Designing an antibody Fv against ClpS

The starting design is an antibody Fv that sits across a mostly helical face of ClpS, the ATP-dependent Clp protease adapter protein from Hyella patelloides. All structures and outcomes here are computed, and none has been confirmed by experiment.

Target sequence: MTLGTSIAKKSSTSTIRKPAPRYKVLLHNDDFNSMEYVVETLMKTVSGMTQPQAVNIMMETHNSGVGLVITCALEHAEFYCETLCNHGLTSTIEPDE

Starting design: VH: QVQLVQSGAEVKKPGASVKVSCKASGYTEDWPFGHWVRQAPGQGLEYMGWIIPVEDIPNYAQKFQGRVTMTRDTSISTVYMEVRRLRSDDTAVYYCATTASDFDVWGQGTLVTVSS VL: DIVMTQSPSSLSASVGDRVTITCRASQNIRNRLHWYQHEPGKAPKLLIYAANSLQGGVTSRFSGSGSGTDFTLTISTLQPEDFATYYCLQTAGDIKTFGGGTKVDIK

Numbering runs sequentially along each chain, without an antibody numbering scheme. In CDR-H2, heavy Trp50, Ile52, Val54 and Ile57 rest on target Met35, Val55, Pro52 and Met59, respectively. Heavy Phe33 lies against target Glu36, Val39 and Gln51, and that glutamate also takes a hydrogen bond from heavy His35 and a salt bridge from light Lys96. Light Arg30, Arg32 and Asp94 cover the target's stretch from Phe32 to Tyr37, where a loop enters a helix. This design is the current lead until a variant improves on it.

The first variant is heavy E29Q + heavy W31L + light D94P. Heavy Glu29 has no consistent partner, and the heavy Trp31 backbone hydrogen-bonds to target Gln51. Light Asp94 lies against target Ser34 and hydrogen-bonds to the Met35 backbone. Predicted affinity is much lower, and no reliable pose emerges. Proline cannot replace the aspartate's side-chain hydrogen bond, which may be part of the cost.

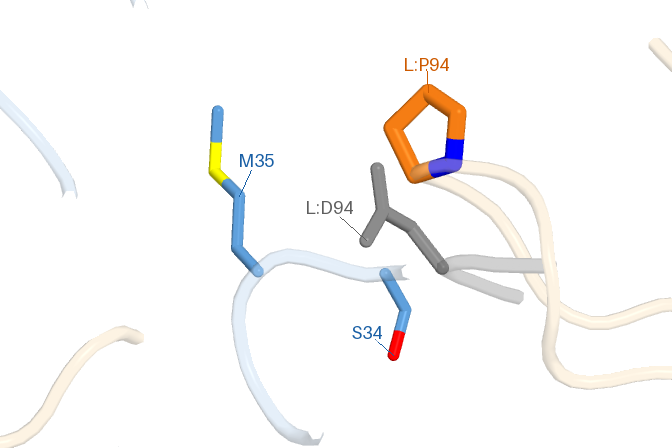
Light D94P beside target Ser34 and Met35, with the old side chain gray, the new one orange and the target's residues blue. The close-ups each come from a single predicted structure, whose polar contacts are dashed; only those that persist from model to model count as bonds in the text.

Light R30Y + light A92T changes an arginine resting on target Phe32 and an alanine that grazes Phe32 and Ser34. The calculation disfavors the pair. With the Fv's placement uncertain, the contacts cannot say which mutation is responsible.

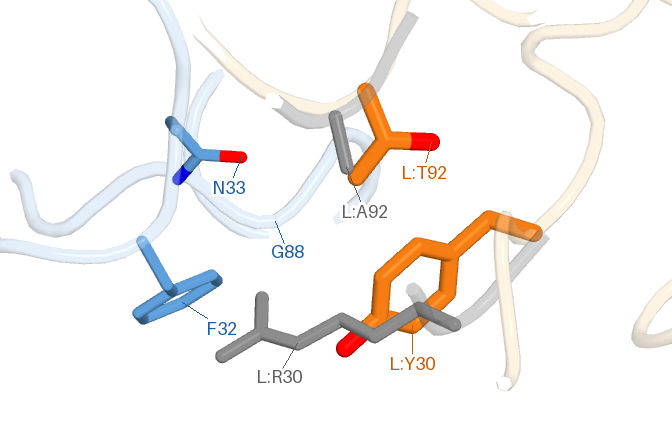
Light A92T and R30Y with target Phe32, Asn33 and Gly88.

Heavy F33H + heavy T99K + light R30Y alters the ring over target Glu36, Val39 and Gln51, a threonine brushing Glu36 and Glu40, and again the arginine on Phe32. This variant is strongly disfavored and has no dependable pose. A smaller, more polar histidine may cover target Val39 poorly, and lysine may lack room despite the nearby acids.

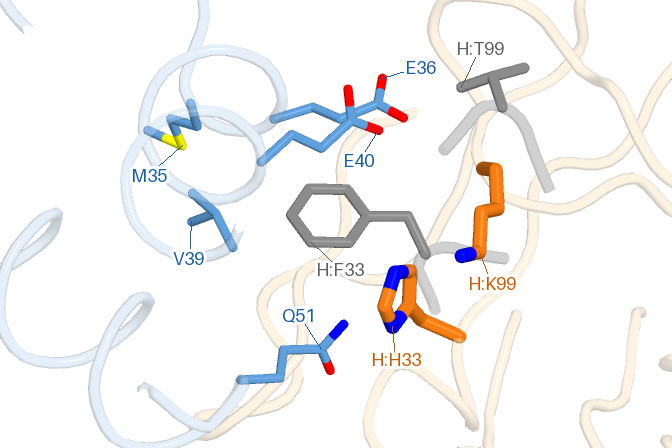
Heavy T99K and F33H, overlaid on the earlier pose, with target Met35, Glu36, Val39, Glu40 and Gln51.

Heavy F33W + heavy D102Q changes the same phenylalanine, along with an aspartate that just reaches target Lys44. Predicted affinity is essentially unchanged, so neither mutation is kept. The tryptophan lies on target Val39, Gln51 and Val55, trading Glu36 for Val55, while the glutamine finds no lasting contact. A larger aromatic ring appears to fit here.

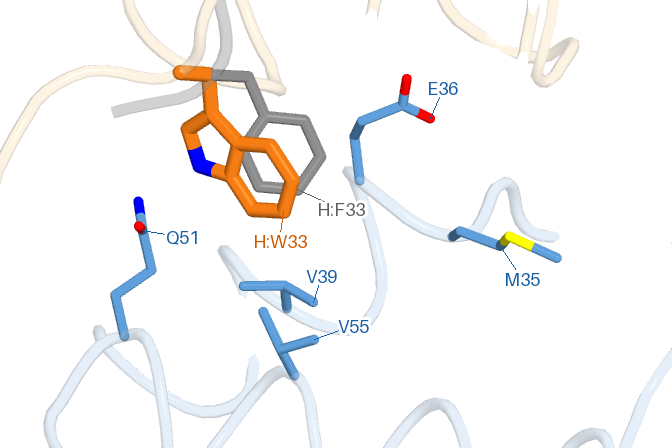
Heavy F33W among target Met35, Glu36, Val39, Gln51 and Val55.

In heavy D30W + heavy T99V + light D94Q, the original heavy residues are marginal contacts, Asp30 near target Thr50, Gln51 and Pro52, and Thr99 near target Glu36 and Glu40. Light Asp94 holds the target's Met35 backbone. Predicted affinity is lower, and the new contacts cannot be trusted. A short carboxylate suits an exposed backbone amide at the start of a helix, so neutral, longer glutamine may be a poor substitute.

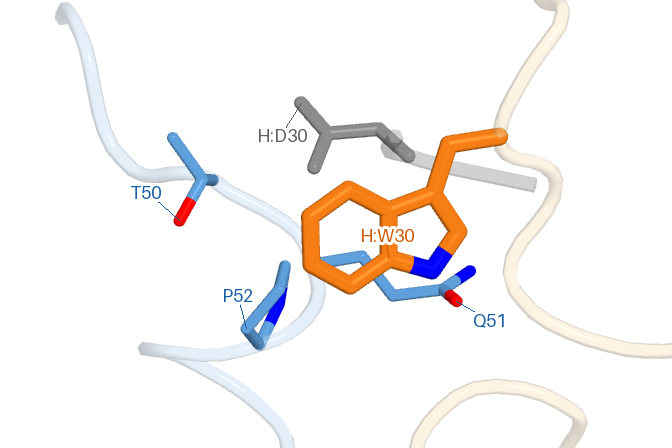
Heavy D30W, overlaid on the earlier pose, near target Thr50, Gln51 and Pro52.

Heavy A100I + light D94G replaces an alanine skimming target Glu36 and Glu40, and the aspartate at target Ser34 and Met35. The calculation disfavors this heavily and settles on no clear pose. Glycine removes the carboxylate and may loosen CDR-L3, although the isoleucine could also contribute.

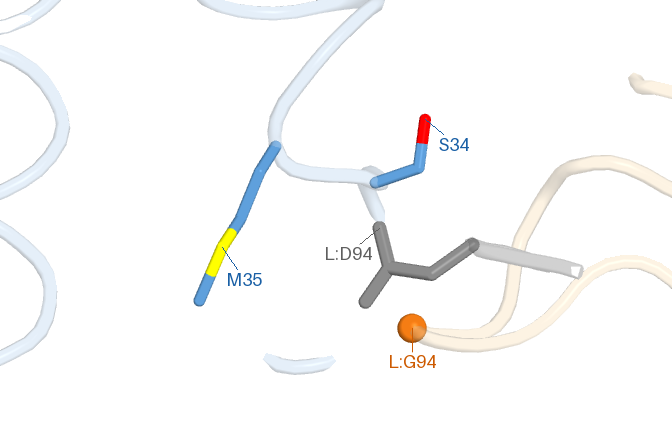
Light D94G beside target Ser34 and Met35.

Next is heavy D30I + light I29V + light R32K. Heavy Asp30 grazes target Thr50 through Pro52, and light Ile29 grazes target Phe32. Light Arg32 lies against target Phe32 and Tyr37 and hydrogen-bonds to Asn33 and Tyr37. Predicted affinity is far lower, with the pose unresolved. Lysine keeps the charge without arginine's flat guanidinium group, but its effect cannot be separated from the others.

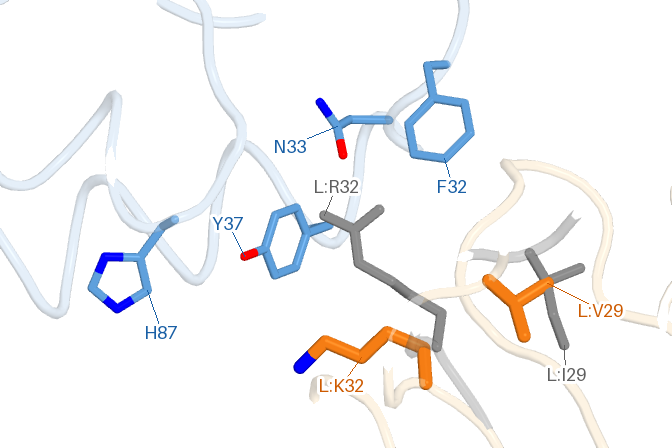
Light R32K and I29V with target Phe32, Asn33, Tyr37 and His87.

Light R32V + light A92H changes that same arginine and the alanine at the edge of target Phe32 and Ser34. The combination is strongly disfavored. No credible pose shows whether the shorter valine, the added histidine or their pairing is to blame.

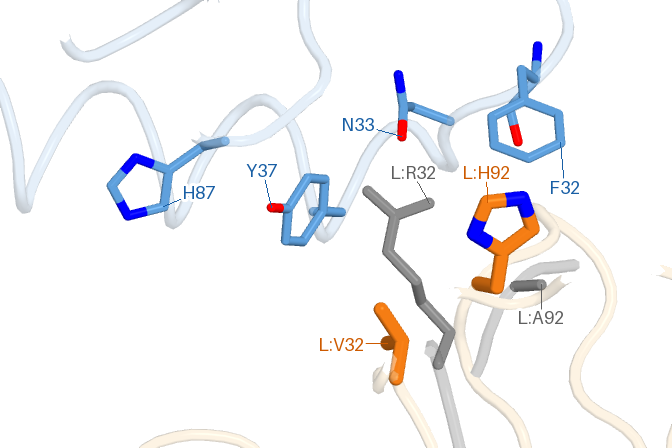
Light A92H and R32V with target Phe32, Asn33, Tyr37 and His87.

Heavy S101D + light R32G + light T91L replaces a serine hydrogen-bonded to target Lys44, the arginine at Phe32, Asn33 and Tyr37, and a threonine just reaching Ser34. Predicted affinity is much lower, and the Fv has no well-defined position. One possible cost is the added negative charge near target Glu36 and Glu40.

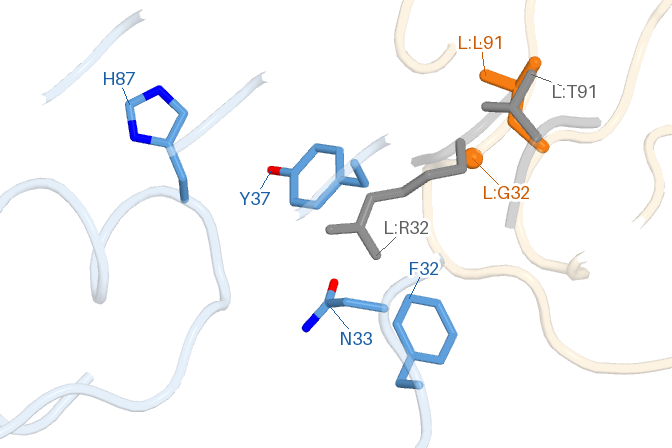
Light R32G and T91L, overlaid on the earlier pose, with target Phe32, Asn33, Tyr37 and His87.

Heavy D30P + light R32D + light D94G changes the peripheral aspartate near target Gln51, plus the residues that hydrogen-bond to target Asn33, Tyr37 and the Met35 backbone. The calculation disfavors it by a wide margin and gives no reliable pose. Plausibly the light chain gives up too much of its polar network at once.

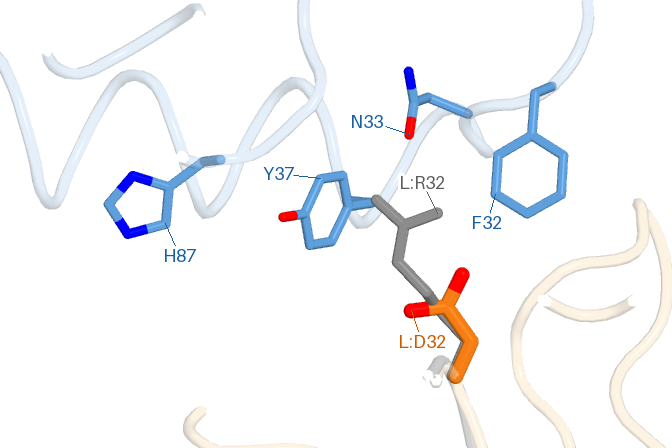
Light R32D, overlaid on the earlier pose, with target Phe32, Asn33, Tyr37 and His87.

Heavy I52S + heavy P53K falls in CDR-H2, where the isoleucine rests on target Val55 and the proline brushes Gln51. Predicted affinity is far lower. The pose is uncertain, but serine would offer little to a hydrophobic patch, and losing proline may reshape the loop.

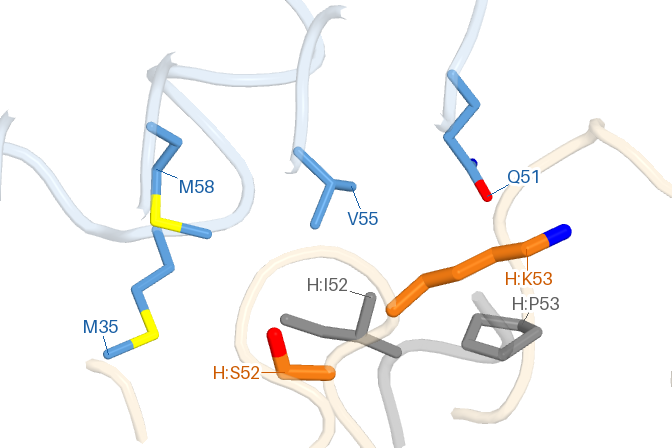
Heavy I52S and P53K, overlaid on the earlier pose, with target Met35, Gln51, Val55 and Met58.

Heavy I52L + heavy E55Y changes the same isoleucine on target Val55 and a glutamate that hardly reaches Val55 and Asn56. Predicted affinity is higher, and this variant becomes the current lead. Both new side chains lie on target Val55 and Met59, and the tyrosine hydrogen-bonds to Asn56. Elsewhere, heavy Pro32, Phe33 and Ala100 gain contact with target Gln51, Met35 and Glu40, respectively. The pair probably helps by covering a hydrophobic helix face while satisfying its polar neighbor.

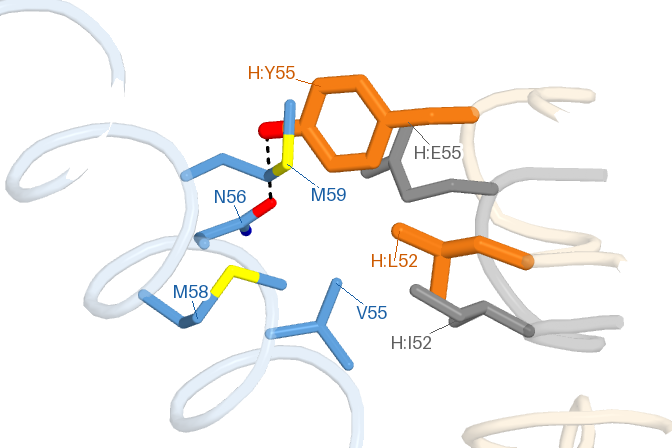
Heavy I52L and E55Y against target Val55, Asn56, Met58 and Met59.

On that background comes heavy Y27R + light R32V. In the current lead, heavy Tyr27 hydrogen-bonds to target Gln51, and light Arg32 adds a bond to the target's His87 backbone to its earlier contacts. The calculation shows no real preference, and the current lead stays. The new arginine has no stable partner, and valine retains only target Tyr37. Heavy Val54 and Ala100 lose their packing on target Val55 and Glu40. However, light Arg30 now hydrogen-bonds to target Asn33, and light Ala92 bonds backbone to backbone with target Ser34, which may compensate. Light Arg32 thus appears replaceable in this setting.

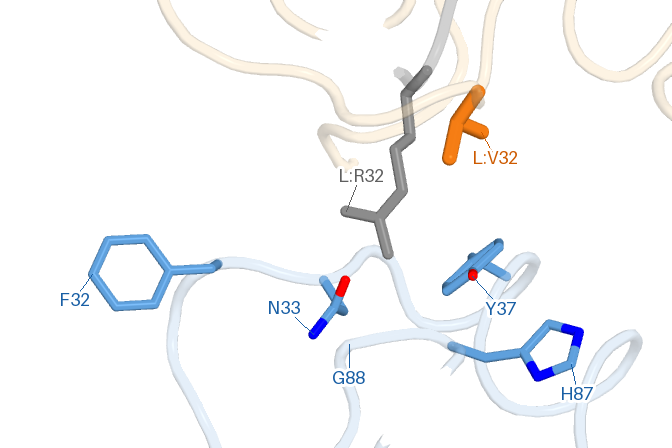
Light R32V with target Phe32, Asn33, Tyr37, His87 and Gly88.

Heavy A100L + light T91S + light A92F changes the CDR-H3 alanine on target Glu40, a threonine grazing Ser34 and an alanine grazing Phe32 and Ser34. It is favored by the calculation, and all three mutations join the current lead. The leucine reaches target Met43 and Gln51, while both new light residues only brush Ser34. Light Arg30 and Arg32 leave target Phe32, gaining a hydrogen bond to Asn33 and a salt bridge to Glu40, respectively. Leucine's hydrophobic contact with methionine is a likely contributor, though it is not tested alone.

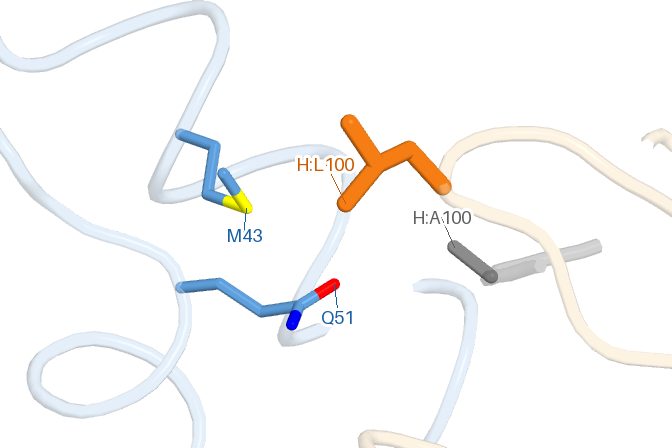
Heavy A100L with target Met43 and Gln51, the old binder overlaid on the new pose.

Heavy P32V + heavy V54S replaces a proline against target Gln51 and a valine that now has no regular contact. Predicted affinity holds about level, and the mutations are not carried forward. The new valine keeps the Gln51 contact and the serine grazes target Val55, while heavy Leu100 loses its packing on Gln51. Both positions seem to allow some latitude.

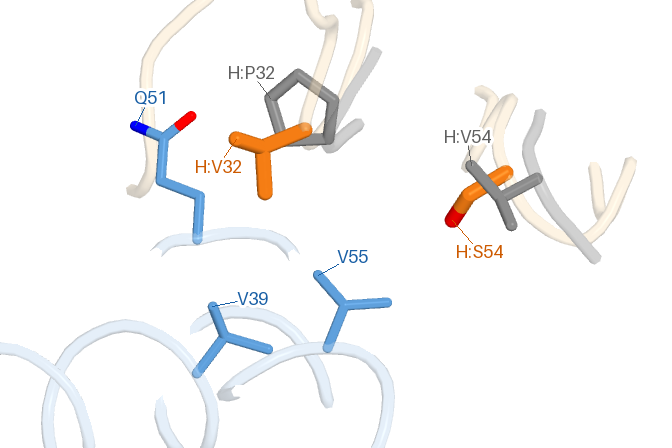
Heavy P32V and V54S with target Val39, Gln51 and Val55.

Heavy W50F + light S91N changes the tryptophan on target Met35 and the serine at the edge of Ser34. The calculation rates it about equal to the current lead, which is retained. Phenylalanine only skims target Met35, and asparagine skims Ser34 and Glu36. Heavy Pro32, Phe33 and Ile57 lose their packing on target Gln51, Met35 and Met59, but heavy Asp30 and Trp31 gain hydrogen bonds with Gln51, perhaps offsetting the loss.

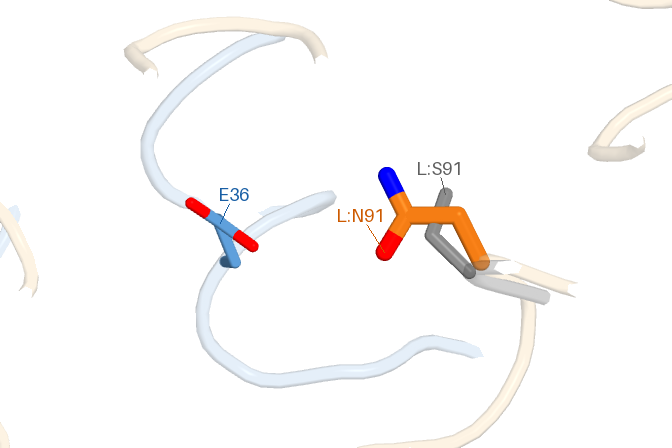
Light S91N near target Glu36.

The best design overall is therefore heavy I52L + heavy E55Y + heavy A100L + light T91S + light A92F. Its predicted affinity is much higher than the starting design's, with moderate confidence in the modelled interface.

Final design: VH: QVQLVQSGAEVKKPGASVKVSCKASGYTEDWPFGHWVRQAPGQGLEYMGWILPVYDIPNYAQKFQGRVTMTRDTSISTVYMEVRRLRSDDTAVYYCATTLSDFDVWGQGTLVTVSS VL: DIVMTQSPSSLSASVGDRVTITCRASQNIRNRLHWYQHEPGKAPKLLIYAANSLQGGVTSRFSGSGSGTDFTLTISTLQPEDFATYYCLQSFGDIKTFGGGTKVDIK

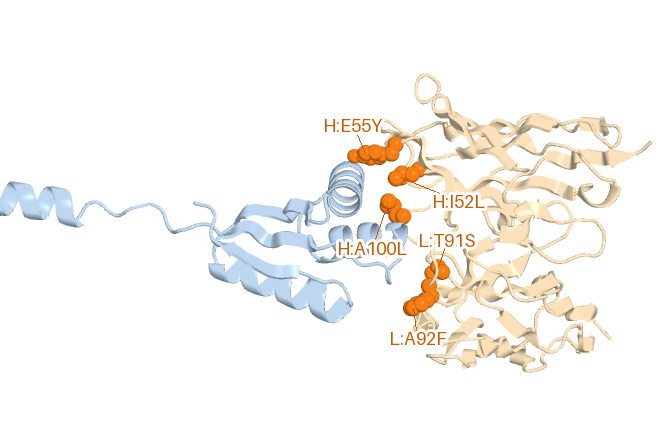
The final complex, with the target pale blue, the binder pale orange and the side chains that differ from the start as orange spheres.

On this target, the predictions favor hydrophobic coverage of the helices, supported by specific polar contacts. Heavy Leu52, Tyr55 and Ile57 together cover target Val55 and Met59, with the tyrosine also bonding to Asn56. Heavy position 100 suits a leucine that reaches target Met43, and heavy 33 and 50 accept phenylalanine or tryptophan near target Val39 and Met35. The target's acids get complementary partners: heavy His35 and light Lys96, neither of them varied, at Glu36, and light Arg32 at Glu40. Light Asp94 holds the target's Met35 backbone.

The predictions argue against replacing that aspartate, since every variant lacking it is disfavored, and against smaller polar residues at heavy 33 or 52. Replacing light Arg32 is risky but depends on context, and tyrosine at light 30 appears only in disfavored variants. Because every variant combines mutations, these preferences remain inferences about the individual positions.